User: The target is a SarA/SarZ/Rot-like helix-turn-helix transcriptional regulator from Betaproteobacteria: MQKNSYLNFLTATEKISAQFSDHEKQVLKVIFMRGSGDPFHVQDIITMKTIASQATLHKTLTDLVKSGYLTLKTSKEDGRVKYVLMTKKASKLLEQINRLLVTSVG

The starting design is an 84-residue minibinder: SVEEQLFELKVAAAEVFVENLVSEGIELPWEEAFEKFISEIAEEEREQGKGEEDVAEFLSGYEELAKAFKKLYEKYLAAYRASQ

Folding the sequences together gives this model.
Amino acid sequence: MQKNSYLNFLTATEKISAQFSDHEKQVLKVIFMRGSGDPFHVQDIITMKTIASQATLHKTLTDLVKSGYLTLKTSKEDGRVKYVLMTKKASKLLEQINRLLVTSVG
Amino acid sequence: SVEEQLFELKVAAAEVFVENLVSEGIELPWEEAFEKFISEIAEEEREQGKGEEDVAEFLSGYEELAKAFKKLYEKYLAAYRASQ
């Protein structure tokens, strides 16, 4: 019997975690925490200096768009403003993580 | 398309660079400002252990990115001058 549900969760999610860099995990976490609230603009993400440099965050977003976890949507109010949205692939990832959490606690 | 979204991310990076440069009161010819932007991005990509393939990918569409950069630079510079 394993004594630590948190360690069980980390073990269960190890393959998922290996797919992402540390910065990708931080950016996805921020976006997942926002949930269905107002989406971030691209500018909001790339200037989060608490996470990383602007160049690193630009690259991180680029990679997440290329891998299909994030997508951009143009603001109707200002065509130069791009919203960062979760894709269905990202939603499925979040659901998978939640299922692993549930089984790790039980 | 994914390619269009990737270009838009490059433009967003360019806009952040331009805003910072102009807010410092630096008035370079736009070509020199653009070369500085490209050099900083290329240098950062290399420092993160990325290969020349990643740098080349960022530089794809260089001519179109230069046009977008110029428009951004002229916009921010004009706004800065109007605020002085």

Where do they meet?

Advisor: The binder's first helix lies across a largely nonpolar target surface that includes Val42, Ile46, Leu61, Val65 and Leu72. Its second and third helices, with the loop between them, approach target Ala55, Thr56, His58 and Lys59. Target Lys66, Arg80 and Lys82 add further positive charge. Every structure and binding outcome here is computed, not measured.

User: What does p.Leu9Gln + p.Phe58Arg do to the binder?

Advisor: It is predicted to diminish binding, so the starting design remains the baseline. Binder Leu9 nestles among target Val42, Leu61, Thr62 and Leu72, while binder Phe58 rests against target His58. The variant cannot be placed reliably. Polar replacements probably suit these packing roles poorly, though their separate effects are unknown.

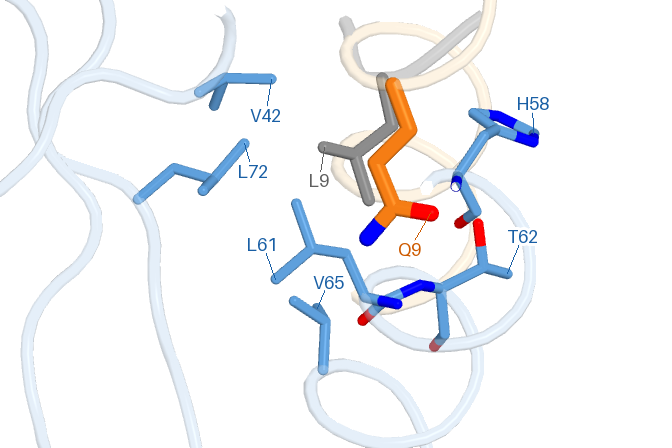
Binder p.Leu9Gln on the baseline pose, old side chain gray and new orange, with target Val42, Leu61, Thr62, Leu72 and neighbors in blue. In every panel, a dashed line is a polar contact in that particular model; the discussion ignores those that don't recur across predictions.

User: And p.Ala12Met, a turn along the first helix?

Advisor: Predicted affinity falls. Binder Ala12 sets its methyl group against target Val42, and with methionine no dependable arrangement emerges. The space is probably too tight for a long side chain, even a hydrophobic one.

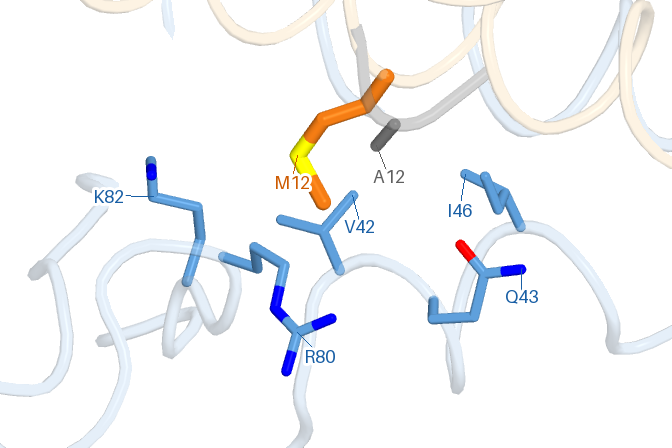
Binder p.Ala12Met with target Val42, Gln43, Ile46, Arg80 and Lys82.

User: How does p.Glu19Lys + p.Lys50Met fare?

Advisor: It comes out ahead in the prediction and becomes the baseline. Binder Glu19 has no stable partner, whereas Lys19 hydrogen-bonds to target Gln43. In the binder's loop, Lys50 lies against target Lys59; Met50 keeps that contact and adds target Ala55 and Thr56. Replacing a like charge with nonpolar packing plausibly helps, but neither substitution is isolated. Other contacts shift too, and binder Glu8 loses its salt bridge to target Lys82.

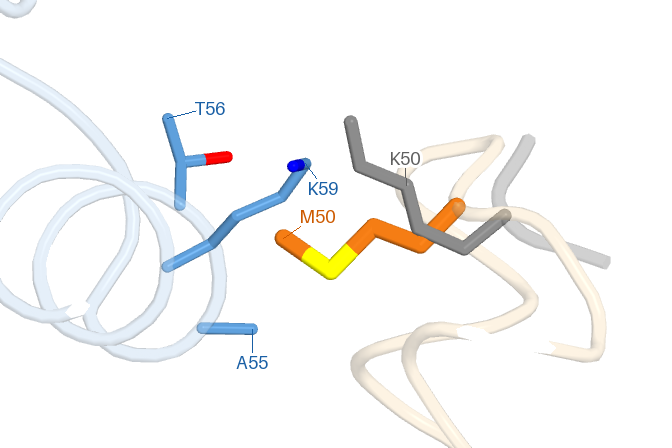
Binder p.Lys50Met with target Ala55, Thr56 and Lys59, the old binder overlaid on the new pose.

User: What about p.Ala13Gly?

Advisor: The calculation disfavors it. Binder Ala13 only grazes target Ile46, Gln54 and His58, and glycine no longer reaches His58. Binder Met50 also slips off target Ala55. Glycine's flexibility may destabilize the first helix, which could matter more than the missing methyl contact.

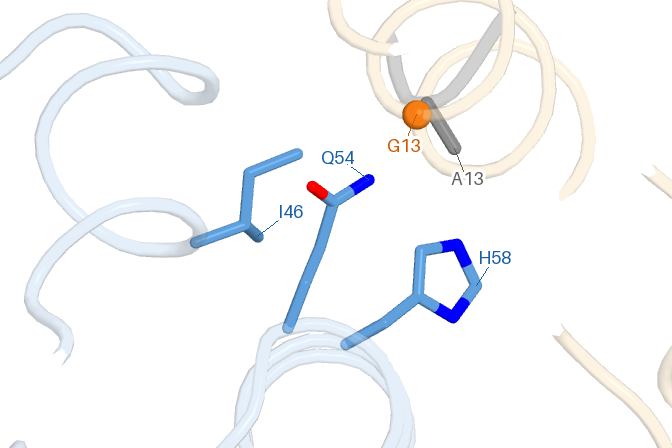
Binder p.Ala13Gly with target Ile46, Gln54 and His58.

User: What happens with p.Val16Ile + p.Glu44Gln?

Advisor: Predicted affinity falls sharply. Binder Val16 touches target Gln43 and Thr47; isoleucine keeps Gln43 but trades Thr47 for Ile46 and Gln54, and neighboring binder Glu15 stops packing against Gln43. In the second helix, binder residue 44 loses its charge but still meets target Ala55. Added bulk, lost charge or both could be responsible.

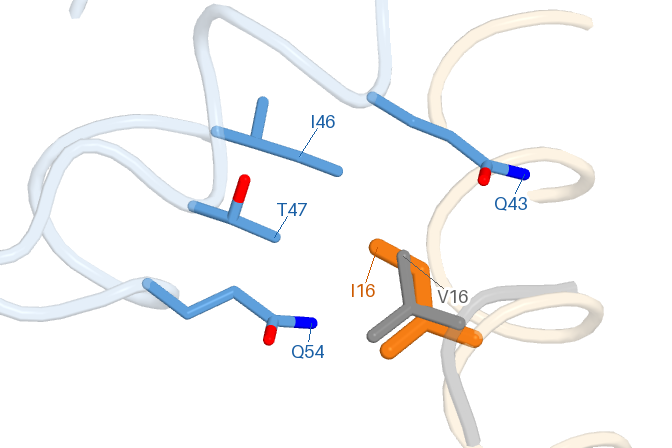
Binder p.Val16Ile with target Gln43, Ile46, Thr47 and Gln54.

User: And p.Lys19Glu + p.Glu44Gln?

Advisor: This pair is predicted to be harmful. Returning binder residue 19 to glutamate removes its hydrogen bond to target Gln43, while binder Gln44 stays against target Ala55. That fits a useful role for Lys19, although Gln44 may share the blame.

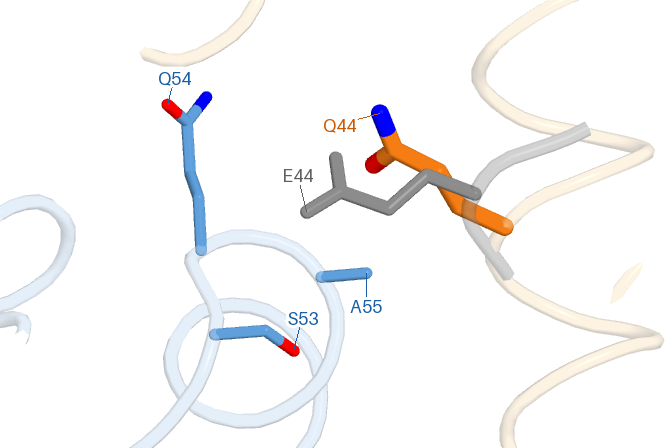
Binder p.Glu44Gln with target Ser53, Gln54 and Ala55.

User: How about p.Ala42Val + p.Glu44Met, both in the second helix?

Advisor: The variant comes out behind in the prediction. Binder residue 42 has no lasting target contact in either form, and Met44 still meets target Ala55. Packing shifts elsewhere, with binder Gln48 easing off target Ser53 and binder Met50 off Ala55. Methionine may suit this partly polar patch less well than glutamate, but the pair cannot establish that.

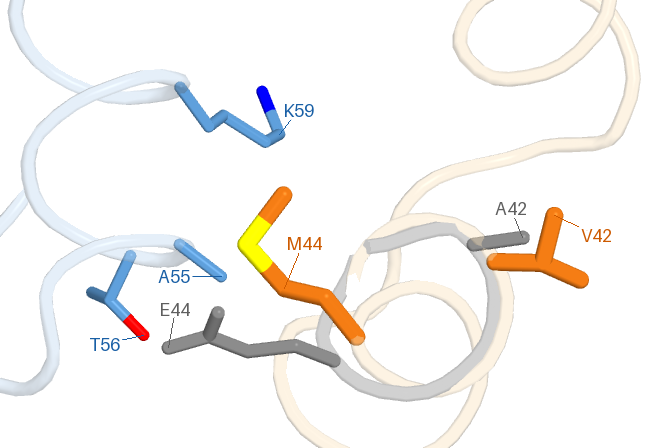
Binder p.Ala42Val + p.Glu44Met with target Ala55, Thr56 and Lys59, the old binder overlaid on the new pose.

User: What does p.Glu57Asp do in the third helix?

Advisor: It is predicted to diminish binding. Either acid forms a salt bridge with target Lys66, so the contacts do not explain the difference. Aspartate's shorter reach and lower helix propensity are possible reasons.

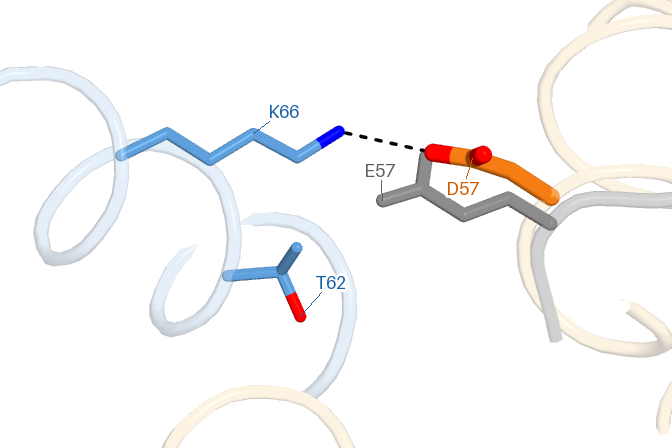
Binder p.Glu57Asp with target Thr62 and Lys66.

User: And p.Glu15Asp + p.Phe58Asp?

Advisor: The calculation strongly disfavors it. In the baseline, binder Glu15 hydrogen-bonds to target Gln43 and binder Phe58 leans on target His58. The variant's placement is uncertain. Shortening one side chain and swapping the other's aromatic ring for a charge could disrupt both contacts.

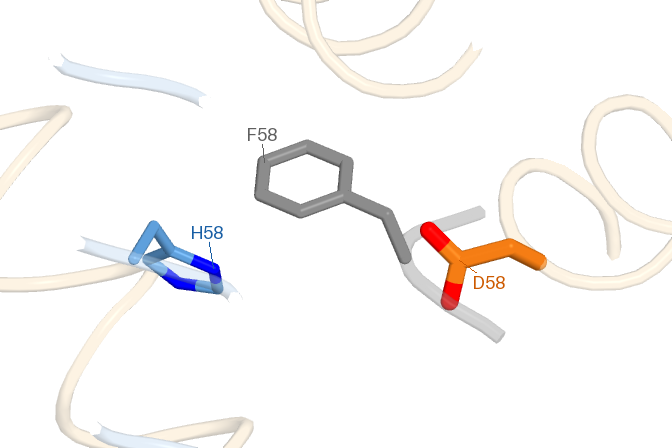
Binder p.Phe58Asp with target His58, overlaid on the baseline pose.

User: What is the result for p.Val2Ser + p.Lys19His?

Advisor: Predicted affinity falls steeply. Binder Val2 lies against target Lys66, and binder Lys19 reaches target Gln43; the variant yields no trustworthy complex. Serine offers less nonpolar surface and histidine less reach, so both ends of the first helix's contact strip may loosen.

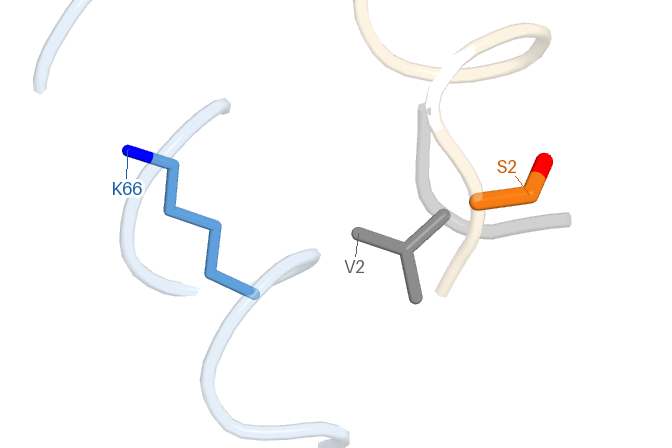
Binder p.Val2Ser with target Lys66.

User: How does p.Leu6Lys + p.Glu45Arg compare?

Advisor: It comes out far behind in the prediction. Binder Leu6 fits against target Thr62, Val65 and Lys66, while binder Glu45 merely brushes target Ala55. The new contacts cannot be assigned, but lysine would put a charge on a hydrophobic contact beside another lysine. Both substitutions also make the binder more positive against an already positive site.

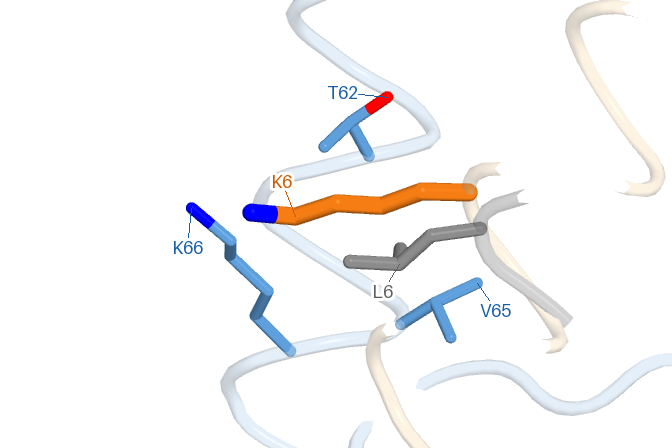
Binder p.Leu6Lys with target Thr62, Val65 and Lys66, overlaid on the baseline pose.

User: What about p.Val16Gln + p.Glu45Ile?

Advisor: It is predicted to be very harmful. Binder Val16 sits against target Gln43 and Thr47, binder Glu45 is peripheral, and the variant finds no convincing fit. Together with the isoleucine variant, this suggests that position 16 prefers compact valine, though each carries a second substitution.

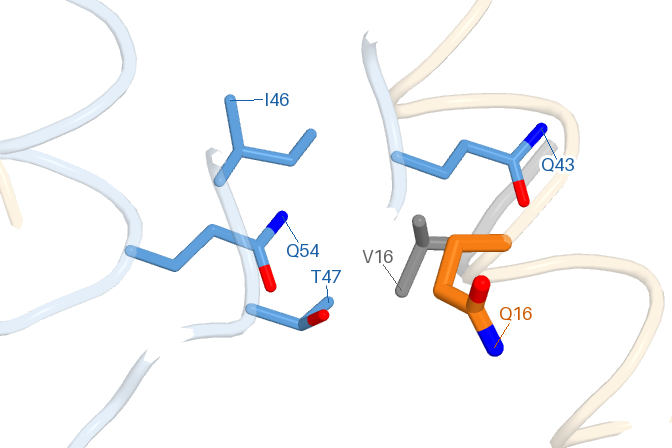
Binder p.Val16Gln with target Gln43, Ile46, Thr47 and Gln54, overlaid on the baseline pose.

User: And p.Glu8Arg alone?

Advisor: It is predicted to diminish binding greatly. Binder Glu8 lies alongside target Lys82, and reversing its charge leaves the binding mode unresolved. Repulsion is a likely cause: an acid can complement a nearby lysine even when, as in this baseline, they form no salt bridge.

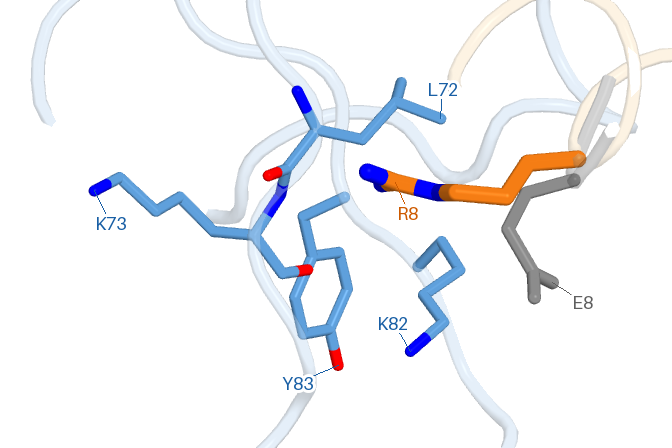
Binder p.Glu8Arg with target Leu72, Lys73, Lys82 and Tyr83, overlaid on the baseline pose.

User: What comes of p.Lys19Ser + p.Gln48Leu?

Advisor: The pair is heavily disfavored by the calculation. Binder Ser19 loses lysine's hydrogen bond to target Gln43. Binder Gln48 packs against and hydrogen-bonds to target Ser53, whereas leucine only skims target Ala55 and Thr56. Losing polar links on separate helices probably explains the drop.

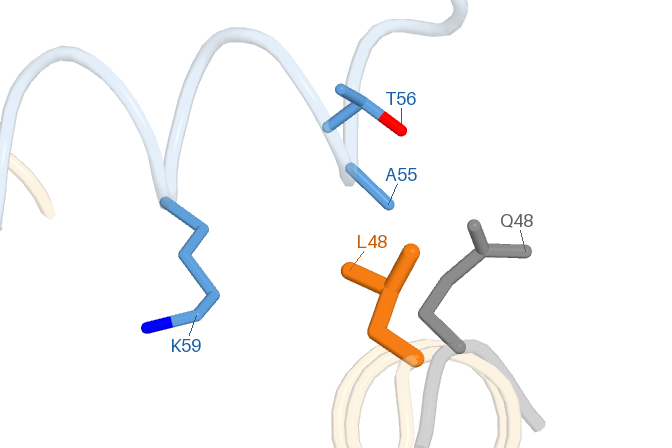
Binder p.Gln48Leu with target Ala55, Thr56 and Lys59, the old binder overlaid on the new pose.

User: How about p.Ile41Phe + p.Lys75Glu?

Advisor: This is predicted to boost binding, and it becomes the baseline. Neither old residue holds a steady target contact in the preceding baseline. Binder Phe41 now reaches target Ala55 and His58, while Glu75, in the binder's fourth helix, forms a salt bridge with target Arg80. The bridge from binder Glu8 to target Lys82 also returns. The larger ring and the complementary charge may both contribute.

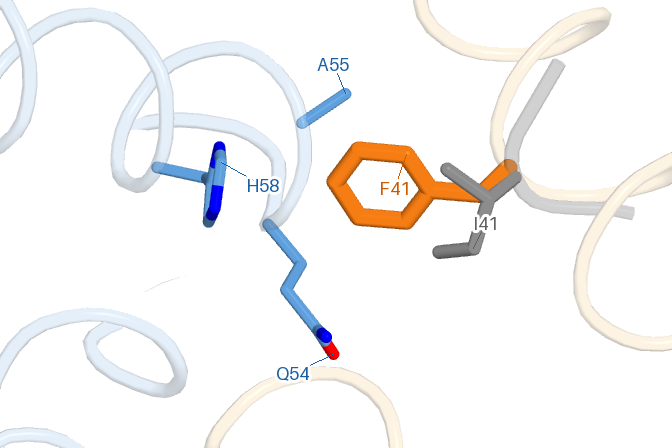
Binder p.Ile41Phe with target Gln54, Ala55 and His58.

User: What does p.Glu44Met + p.Met50Phe do?

Advisor: Predicted affinity falls. Binder Phe50 covers target Ala55, Thr56 and Lys59 just as methionine does, but binder Met44 scarcely reaches Ala55, and binder Gln48 loses its packing against target Ser53. The extra hydrophobic bulk seems to fit this patch less closely.

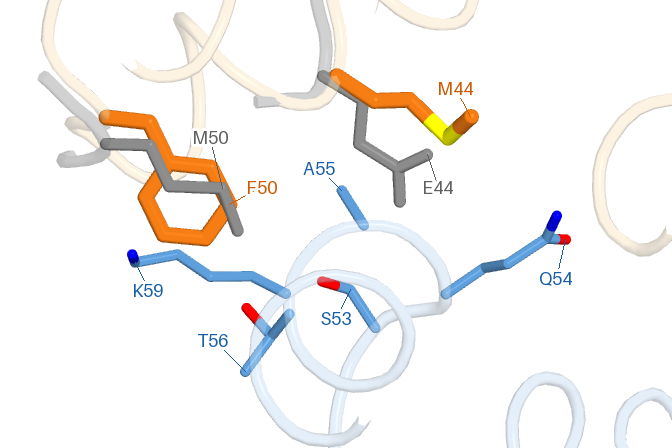
Binder p.Glu44Met + p.Met50Phe with target Ser53, Gln54, Ala55, Thr56 and Lys59.

User: And p.Ala42Val by itself?

Advisor: It is favored by the calculation and joins the baseline. Binder Val42, like alanine, makes no persistent target contact. Elsewhere, binder Glu44 gains a hydrogen bond to the backbone of target Ala55, and binder Leu9 loses its backbone hydrogen bond to target His58. The benefit is presumably indirect, perhaps through the seating of the second helix. This points to Met44 as the liability in p.Ala42Val + p.Glu44Met, although the baselines differ.

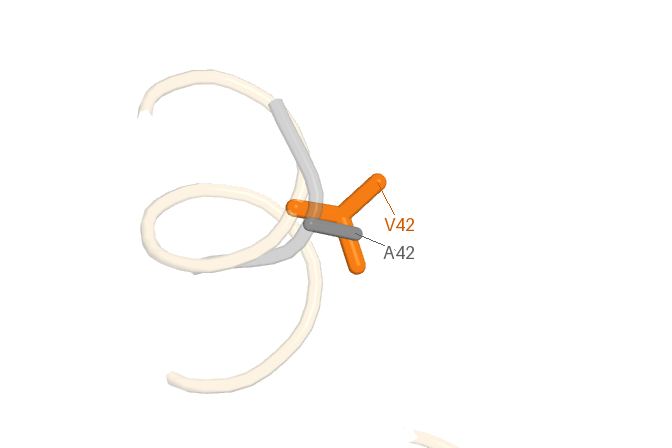
Binder p.Ala42Val, with no target residue near enough to be drawn.

User: Which design is best overall?

Advisor: The one carrying p.Glu19Lys + p.Ile41Phe + p.Ala42Val + p.Lys50Met + p.Lys75Glu. It comes out far ahead of the start in the prediction, with a confidently modelled interface.

Its sequence is: SVEEQLFELKVAAAEVFVKNLVSEGIELPWEEAFEKFISEFVEEEREQGMGEEDVAEFLSGYEELAKAFKKLYEEYLAAYRASQ

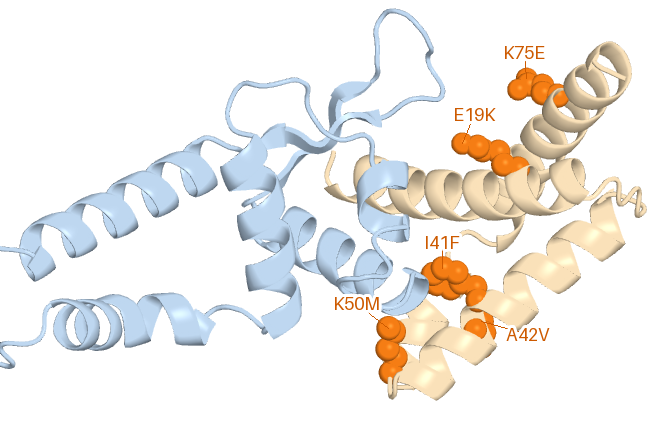
The whole final complex, target pale blue and binder pale orange, with side chains that differ from the start as orange spheres.

User: What does this target want from a binder?

Advisor: The predictions favor a closely fitted nonpolar face on the first helix: leucines at binder positions 6 and 9, small alanines at 12 and 13, and valines at 2 and 16. Polar groups border it, with binder Gln5 hydrogen-bonding to target Thr71 and the Leu72 backbone, and binder Glu15 and Lys19 to target Gln43.

Around target Ala55, they favor packing from binder Phe41 and Met50, alongside hydrogen bonds from binder Glu44 and Gln48 to the target stretch from Ser53 to Thr56. Binder Val42 appears to help indirectly. Acids at binder positions 8, 54 and 75 complement target Lys82, Lys59 and Arg80, respectively, and glutamate is preferred to aspartate at binder position 57.

The clearest things to avoid in the binder, judged from single substitutions, are arginine at 8, bulk at 12 and glycine at 13. Paired substitutions also argue, less directly, against polar or charged residues at 2, 6, 9, 16 and 58, and against hydrophobic replacements at 44 and 48.